# Fitting a nanobody to rice SPO11-1

The site studied here, on the Topo IIA-type catalytic domain of rice meiotic recombination protein SPO11-1, posed a mixed chemical problem. Its helices displayed hydrophobic side chains among charged ones, while neighboring strands offered backbone groups for hydrogen bonding. A binder had to cover the greasy surfaces while accommodating the polar groups around them.

Target sequence: EEAATLLHRIRGLVRWVVAEVAAGRSPTVALHRYQNYCSSASAAAASPCACSYDVPVGTDVLSLLHRGSHASRLNVLLRVLLVVQQLLQQNKHCSKRDIYYMYPSIFQEQAVVDRAINDICVLFKCSRHNLNVVPVAKGL

Starting nanobody (VHH) sequence: QLQLVESGGGLVQAGGSMRLSCAASGSIDYAAMGWHRQAPGKQRELVAAILAFTPLYDDSVKGRFTISRDNTKNTVYLQMNSLKVEDTAVYYCARLGSSLRDPEYWGQGTQVTVSS

The two are predicted to dock like this:
Amino acid sequence: EEAATLLHRIRGLVRWVVAEVAAGRSPTVALHRYQNYCSSASAAAASPCACSYDVPVGTDVLSLLHRGSHASRLNVLLRVLLVVQQLLQQNKHCSKRDIYYMYPSIFQEQAVVDRAINDICVLFKCSRHNLNVVPVAKGL
Amino acid sequence: QLQLVESGGGLVQAGGSMRLSCAASGSIDYAAMGWHRQAPGKQRELVAAILAFTPLYDDSVKGRFTISRDNTKNTVYLQMNSLKVEDTAVYYCARLGSSLRDPEYWGQGTQVTVSS
């Protein structure tokens, strides 16, 4: 099942990160960039995202303990990933805006959450819908 | 402490295929793992890496080589297709640190020879 597979992968990644940090290493992940990843600013958001991962246009390499900023991209990604884990465990759904309002002082702006969701989709090669992250329902 | 043992090398005709295996003595779940090669008279170079879930490839092998891992067997694989004489080298499995160029652990190497 897709949700159970994602939960397994998320739990494994988190366990790995903890183990690496405990050993004094910096966990490192790579994120391919794609021309048409899940950038659904579109109001047609009732449909599952049809993200394509066929041809990357570049790659970002992120390391957790490479410091320098108030929050690193990987640290934010991991925070959002734990929220997604809870959504999947509880079979609940929320929007990217809902996620932002859970921890606004940590995220500071909506674009940070939006990027993290896209990064997670790229990392697991899945859609936002697979993460139980749905668009805000307009006109309700 | 981590030991890496490569296998699967040998002689193959140009255009052929070969799969290398790297068995690790401990867990390599999601760790950055890589394959390097060293041709005669040349420096060791990274040809493929897998960082958590994401494979990366040197341009010289893109489309021909595929890196993968099986965490249940603590094994990393390199599937090599459409082999060229230029691919002749000793291939080394490595556990990569935060720098992709400075691995923390190396295997002993396995020879791959591509004949024309």
């Amino acid at each position: 099942e897709e949700a159970a597979t994602l939960l397994h992968r998320i739990r494994g990644l988190v366990r790995w990160v903890v183990a690496e940090v405990a050993a004094g290493r910096s966990p490192t992940v790579a994120l391919h960039r794609y021309q048409n990843y899940c950038s659904s600013a579109s109001a047609a958001a009732a449909s599952p995202c049809a993200c394509s991962y066929d041809v990357p246009v570049g790659t970002d390499v992120l390391s957790l303990l490479h410091r320098g900023s108030h929050a690193s991209r990987l640290n934010v990604l991991l925070r959002v990933l734990l929220v997604v884990q809870q959504l999947l465990q509880q079979n609940k759904h929320c929007s990217k805006r809902d996620i932002y309002y859970m921890y606004p002082s940590i995220f500071q702006e909506q674009a940070v959450v939006d990027r993290a969701i896209n990064d997670i989709c790229v990392l697991f090669k899945c859609s936002r819908h697979n993460l139980n992250v749905v668009p805000v329902a307009k006109g309700l | 402490q981590l030991q890496l043992v490569e296998s699967g090398g040998g002689l193959v005709q140009a255009g052929g295929s070969m799969r290398l295996s790297c068995a690790a003595s401990g867990s390599i779940d999601y760790a950055a793992m890589g394959w390097h090669r060293q041709a005669p008279g040349k420096q060791r170079e990274l040809v493929a890496a897998i960082l958590a879930f994401t494979p990366l490839y040197d341009d010289s092998v893109k489309g021909r080589f595929t890196i993968s891992r099986d965490n249940t067997k603590n094994t990393v694989y390199l599937q090599m297709n459409s082999l060229k004489v230029e691919d002749t080298a000793v291939y080394y499995c490595a556990r990569l640190g935060s720098s992709l160029r400075d691995p923390e652990y190396w295997g002993q190497g396995t020879q791959v020879t591509v004949s024309s």

All structures and outcomes described here were computed rather than measured. Residues are numbered sequentially along each chain, not by an antibody numbering scheme.

In the starting model, the binder's CDR1 loop lay against the helix carrying target W16. CDR2 reached from target L123 and F124 to the strand around A30, and CDR3 approached target E20. Each step was made on the best design so far.

## Step 1: T54L

The T54L variant had lower predicted affinity for the target than the starting design. Binder T54, in CDR2, had donated or accepted a hydrogen bond at the backbone of target A30 while resting against A30 and H32. With leucine there, the binder could not be placed reliably. Leucine is larger and has no hydroxyl, so a lost hydrogen bond and crowding were both plausible causes. T54 was kept.

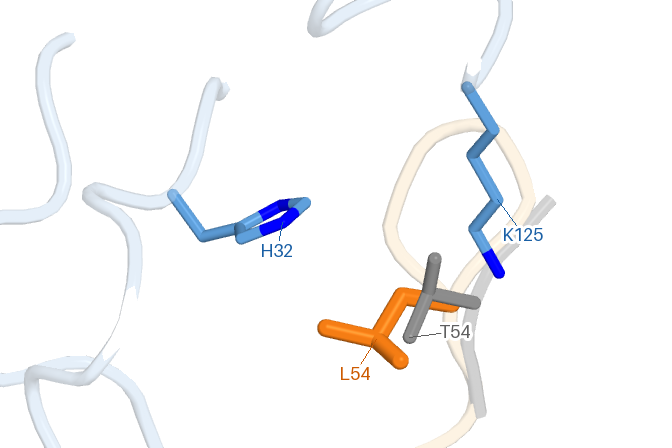
T54L near target H32 and K125, with the old binder laid onto the new pose, the old side chain in gray, the new one in orange and target residues in blue. In every panel, a dashed line is a polar contact in that particular model; the text follows the consensus of the predictions, so the two can differ.

## Step 2: A52Y

A52Y went down as a worse predicted binder than the starting design. This CDR2 alanine had only grazed target L13, T28 and V29, and the tyrosine variant yielded no trustworthy complex. Light contact can look like an invitation to add bulk, but the space may have been too tight for an aromatic ring. The mutation was dropped.

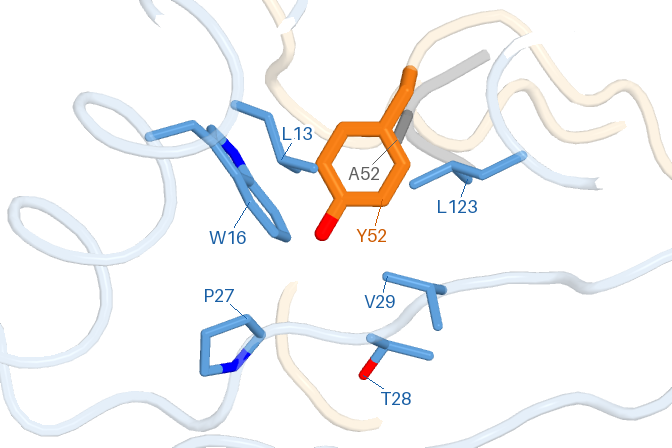
A52Y among target L13, W16, P27, T28, V29 and L123.

## Step 3: A32P and P55T

I'd call A32P with P55T a loser for predicted binding, relative to the starting design. Binder A32 in CDR1 had made no consistent target contact, whereas the backbone of P55 in CDR2 had hydrogen-bonded to target H32. The double mutant's placement was uncertain. Proline restricts the backbone, so adding one or removing one could have reshaped a loop, but the two effects could not be separated. Neither mutation was kept.

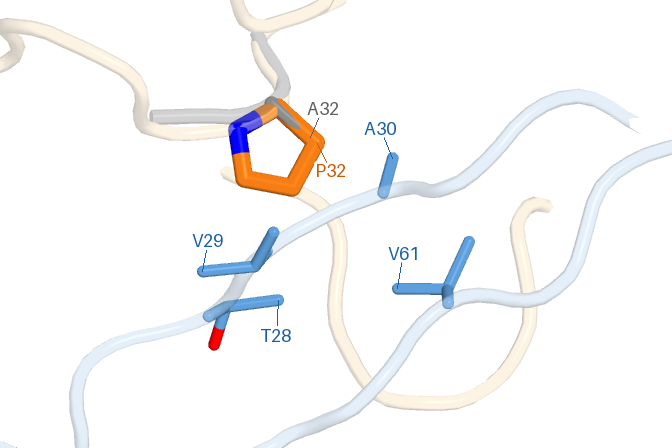
A32P near target T28, V29, A30 and V61, with the old binder laid onto the new pose.

## Step 4: R95N

Swapping in R95N left predicted binding about equal to that of the starting design. Binder R95, in CDR3, had formed a salt bridge with target E20 while sitting near the positive target R25. Asparagine made no lasting contact, so an attraction and a repulsion may have disappeared together. Elsewhere, binder L51 gained target V61, and binder L56 traded target A30 for H32. The starting design remained the best design so far.

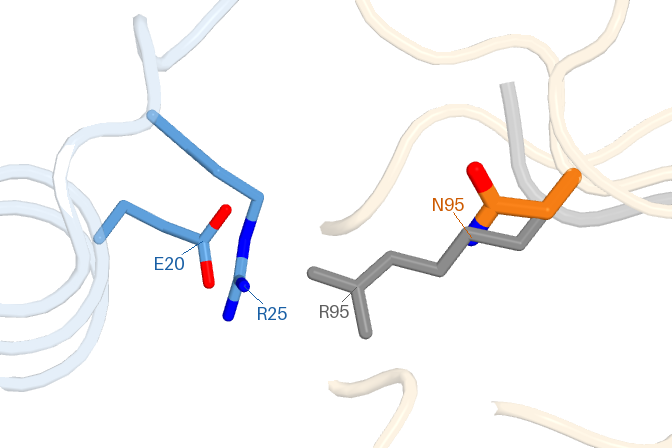
R95N beside target E20 and R25.

## Step 5: F53L

The F53L variant had higher predicted affinity than the starting design. In CDR2, phenylalanine had touched target R9, L13, L123 and F124, while leucine kept only L123 and F124. Binder L51 also exchanged target V29 for V61, and binder R95 lost its salt bridge to target E20.

The lost contacts did not explain the gain, though a smaller aliphatic side chain may have settled more comfortably against the hydrophobic patch. F53L was carried forward.

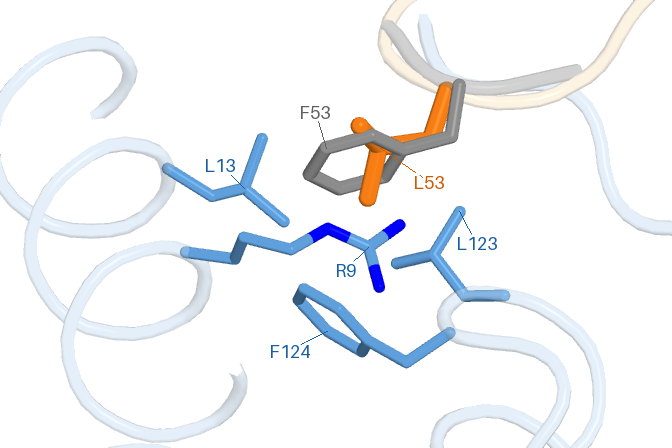
F53L with target R9, L13, L123 and F124.

## Step 6: A52M and S98R

The pair A52M and S98R was marked as a worse predicted binder than the best design so far. Binder A52 had rested on target V29, whereas methionine reached L123 and F124. In CDR3, S98 had brushed target S26 and T28, whereas arginine lay against H66.

The whole binder shifted. Its S27 gained a backbone hydrogen bond to target W16 as its D29 lost contact there. Binder L51 moved from target V61 to H32, and binder L53 from target L123 to R9. Methionine may have competed with L53 for the same patch, although S98R could also have contributed. Both were discarded.

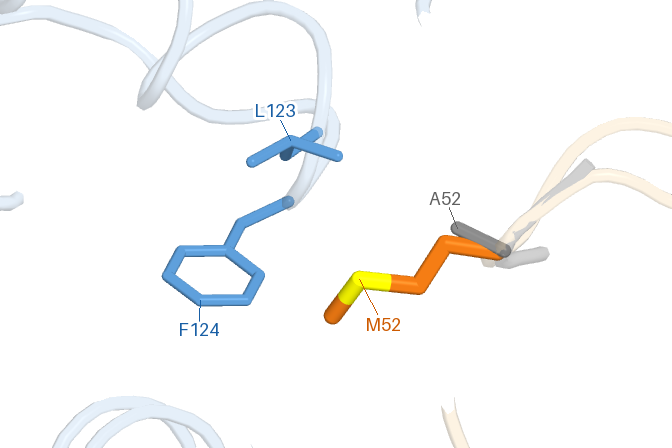
A52M near target L123 and F124, with the old binder laid onto the new pose.

## Step 7: L56I

I'd call L56I neutral for predicted binding, compared with the best design so far. This CDR2 leucine had leaned on target T59, and isoleucine only skimmed A30 and T59. Moving the side chain's branch point made little difference, which suggested a peripheral contact. L56 stayed.

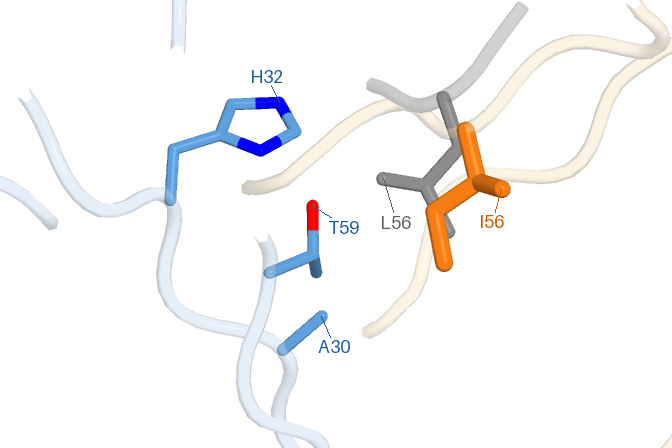
L56I beside target A30, H32 and T59.

## Step 8: L53M

Swapping in L53M probably left the nanobody a weaker predicted binder than the best design so far. Methionine preserved leucine's contacts with target L123 and F124 and added L13, while binder L51 lost target V61. That loss, or the cost of ordering a more flexible side chain, may have outweighed the extra reach. L53 was retained.

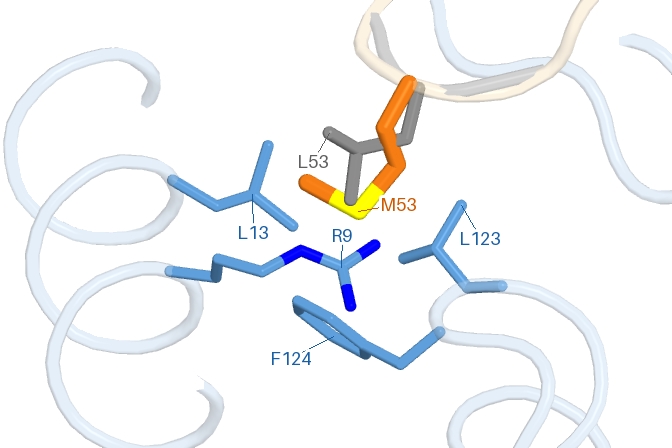
L53M with target R9, L13, L123 and F124.

## Step 9: L51V and L100I

The variant with L51V and L100I had higher predicted affinity than the best design so far. In CDR2, L51 had contacted target T28, A30 and V61, while valine sat along the consecutive strand residues T28, V29 and A30. Binder position 100, in CDR3, had no persistent contact before or after.

A compact, branched side chain may have suited the strand surface, but neither mutation was tried alone, so the credit belonged to the pair. Both were carried forward alongside F53L.

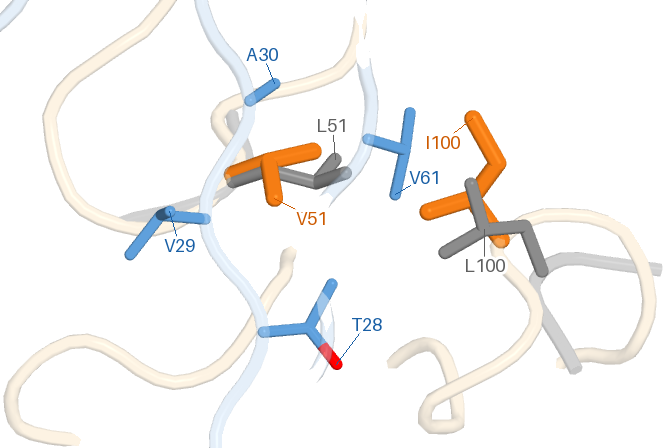
L51V and L100I with target T28, V29, A30 and V61.

## Step 10: L56M

L56M registered as a neutral change in predicted binding against the best design so far. Binder L56 had been only loosely in touch with target A30, H32 and T59. Methionine settled against T59, and the salt bridge between binder R95 and target E20 returned. These added contacts brought no clear benefit, and leucine was kept.

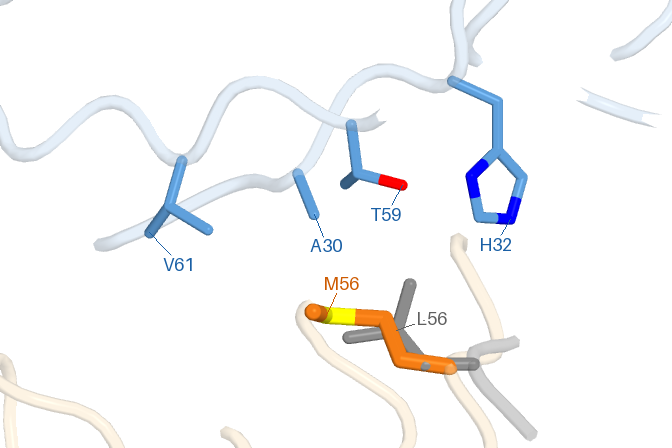
L56M near target A30, H32, T59 and V61.

## Step 11: T54F

I'd call T54F a loser by a wide margin for predicted binding, relative to the best design so far. Threonine had supplied a hydrogen bond to the target A30 backbone and close packing with A30 and H32. Phenylalanine gave no dependable binding arrangement. As with leucine, more hydrophobic surface apparently could not replace a small polar side chain. T54 stayed.

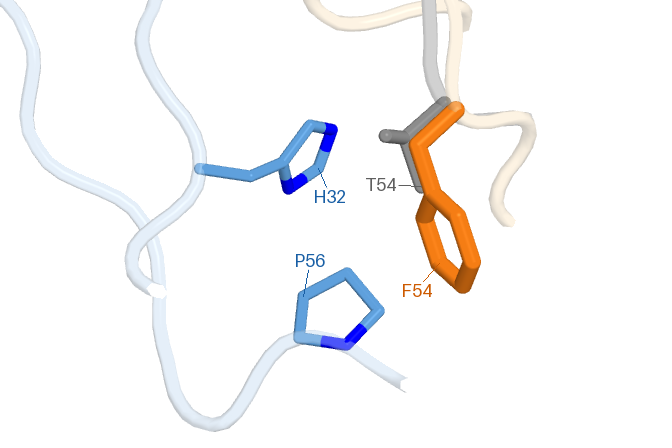
T54F near target H32 and P56, with the old binder laid onto the new pose.

## Step 12: Y30I and P55A

Swapping in Y30I and P55A left the nanobody a far weaker predicted binder than the best design so far. In CDR1, Y30 had covered target G12, L13 and W16, and the binder's P55 backbone had bonded to target H32. The variant could not be positioned with confidence.

Isoleucine may have fitted the helix poorly, or alanine may have loosened CDR2. Both variants lacking P55 had now fared worse, but each carried a second mutation. The pair was rejected.

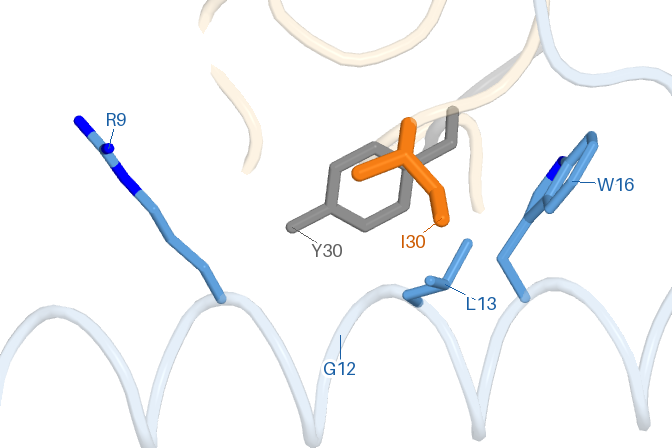
Y30I with target R9, G12, L13 and W16.

## Step 13: Y30M

The Y30M variant had higher predicted affinity than the best design so far. Methionine covered target G12, L13 and W16, just as tyrosine had, and binder L56 gained contact with target A30.

Because the partners at position 30 were unchanged, the benefit may have come from shape. Glycine leaves a shallow hollow on a helix, and an unbranched, flexible methionine could plausibly follow it more closely than a rigid ring. Y30M was carried forward.

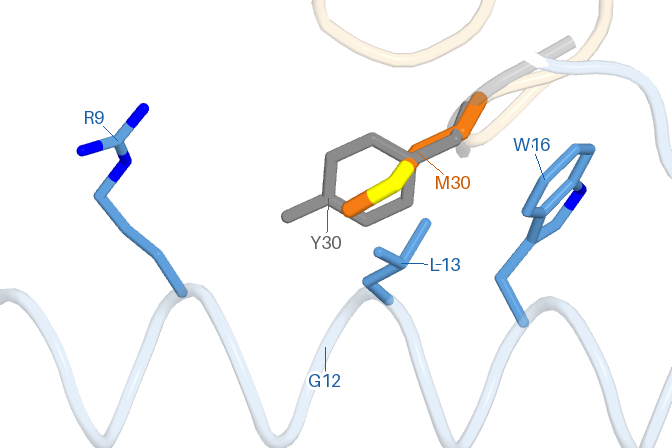
Y30M with target R9, G12, L13 and W16.

## Step 14: D29V

D29V went down as a far worse predicted binder than the best design so far. The CDR1 aspartate had lain against target W16, which valine scarcely reached. Binder M30 also lost target G12, and binder I100 lost a contact it had by then formed with target V61.

A hydrophobic residue might seem a natural neighbor for tryptophan, but these wider losses suggested that aspartate helped set the loop's shape or position. D29 was kept.

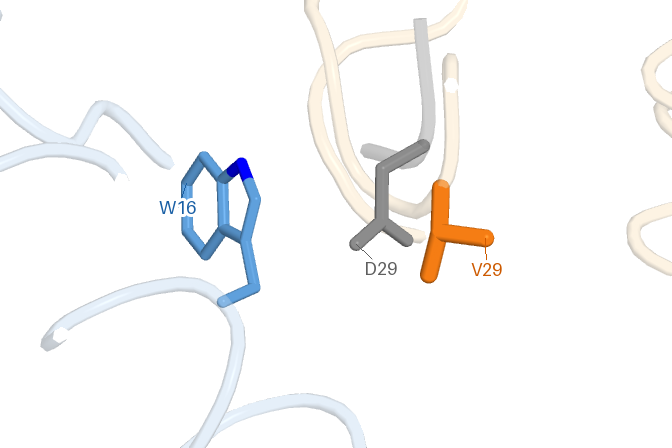
D29V beside target W16.

## Step 15: L56I

I'd call L56I, tried on this newer background, neutral for predicted binding against the best design so far. Leucine had rested on target A30, while isoleucine made only glancing contact with A30, H32 and T59. The position again appeared tolerant of similar hydrophobic side chains, and L56 remained.

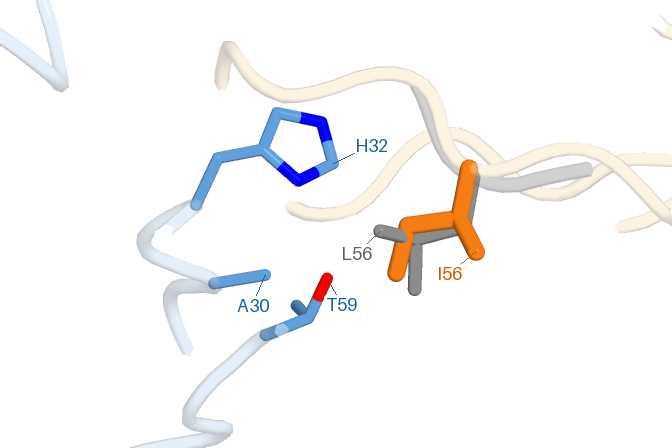
L56I with target A30, H32 and T59.

## Step 16: M30Y and V51L

Swapping in M30Y and V51L, both returns to starting residues, left the nanobody a far weaker predicted binder than the best design so far. Tyrosine still covered target G12, L13 and W16 and added a hydrogen bond to the R9 backbone, while binder D29 gained a salt bridge with target R15. However, leucine at 51 held target A30 without T28 or V29. Binder L56 lost target A30, and binder I100 lost target V61.

The new polar contacts apparently did not repay the poorer packing along the strands, although neither reversion's share was isolated here. M30 and V51 were retained.

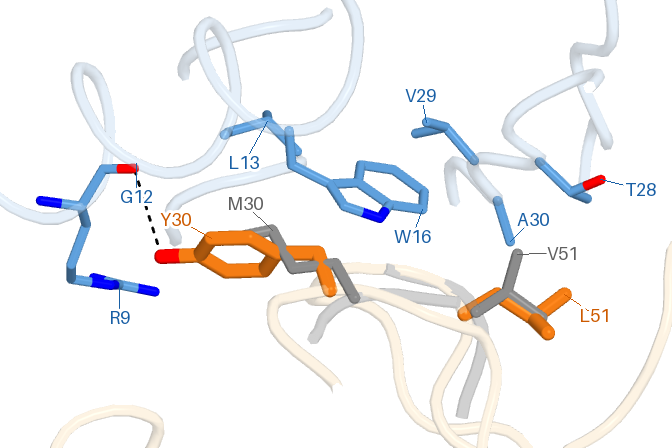
M30Y and V51L with target R9, G12, L13, W16, T28, V29 and A30.

## Step 17: T54M

The T54M variant had far lower predicted affinity than the best design so far. Threonine had still been bonded to the target A30 backbone and nestled against A30 and H32, whereas methionine produced no credible pose. Branched, aromatic and flexible replacements had all failed here. Each was larger and lacked the hydroxyl, so size, hydrogen bonding or both could have been responsible. T54 was kept.

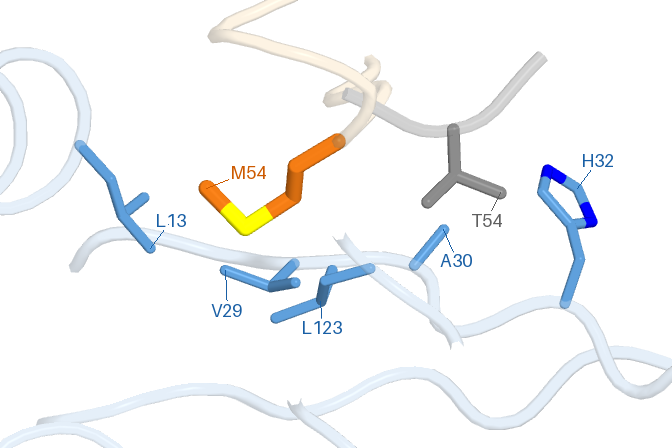
T54M near target L13, V29, A30, H32 and L123.

## The final design

The best design overall came from step 13 and carried Y30M, L51V, F53L and L100I. It was predicted to bind far better than the starting design, with moderate confidence in the modelled interface.

Final sequence: QLQLVESGGGLVQAGGSMRLSCAASGSIDMAAMGWHRQAPGKQRELVAAIVALTPLYDDSVKGRFTISRDNTKNTVYLQMNSLKVEDTAVYYCARLGSSIRDPEYWGQGTQVTVSS

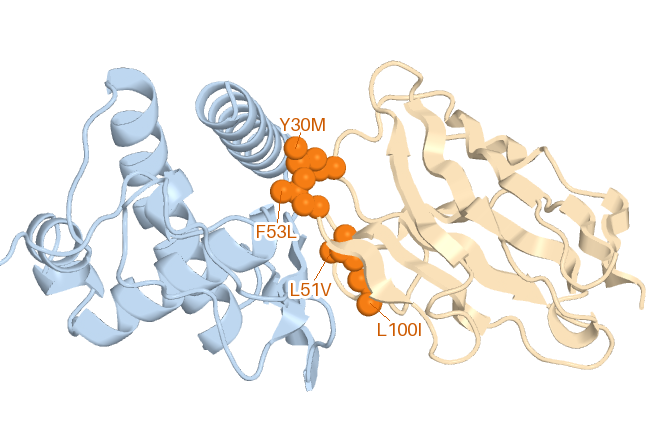
The whole final complex, with the target in pale blue, the binder in pale orange and the side chains that differ from the start as orange spheres.

## What this target wants from a binder

The predictions favored well-fitted aliphatic side chains on the target's helices: methionine at binder position 30 over target G12, L13 and W16, and leucine at 53 against target L123 and F124. Both outperformed the original aromatic residues. Next to target W16, aspartate at binder position 29 was strongly preferred to valine.

Along the target strand from T28 to H32, they favored a compact CDR2. This meant valine at 51, introduced together with CDR3 I100, and a small alanine at 52. It also meant threonine at 54 bonding to the target A30 backbone, and possibly proline at 55 to hold its own backbone toward target H32.

Binder position 56 accepted leucine, isoleucine or methionine, and the salt bridge from binder R95 appeared dispensable. In the final model, binder S98 hydrogen-bonded to target S63 and H66, and binder I100 met target V61, but neither position was tested alone.

The predictions argued against bulk at binder positions 52 and 54, and against accepting new polar contacts at the expense of close packing along the strands.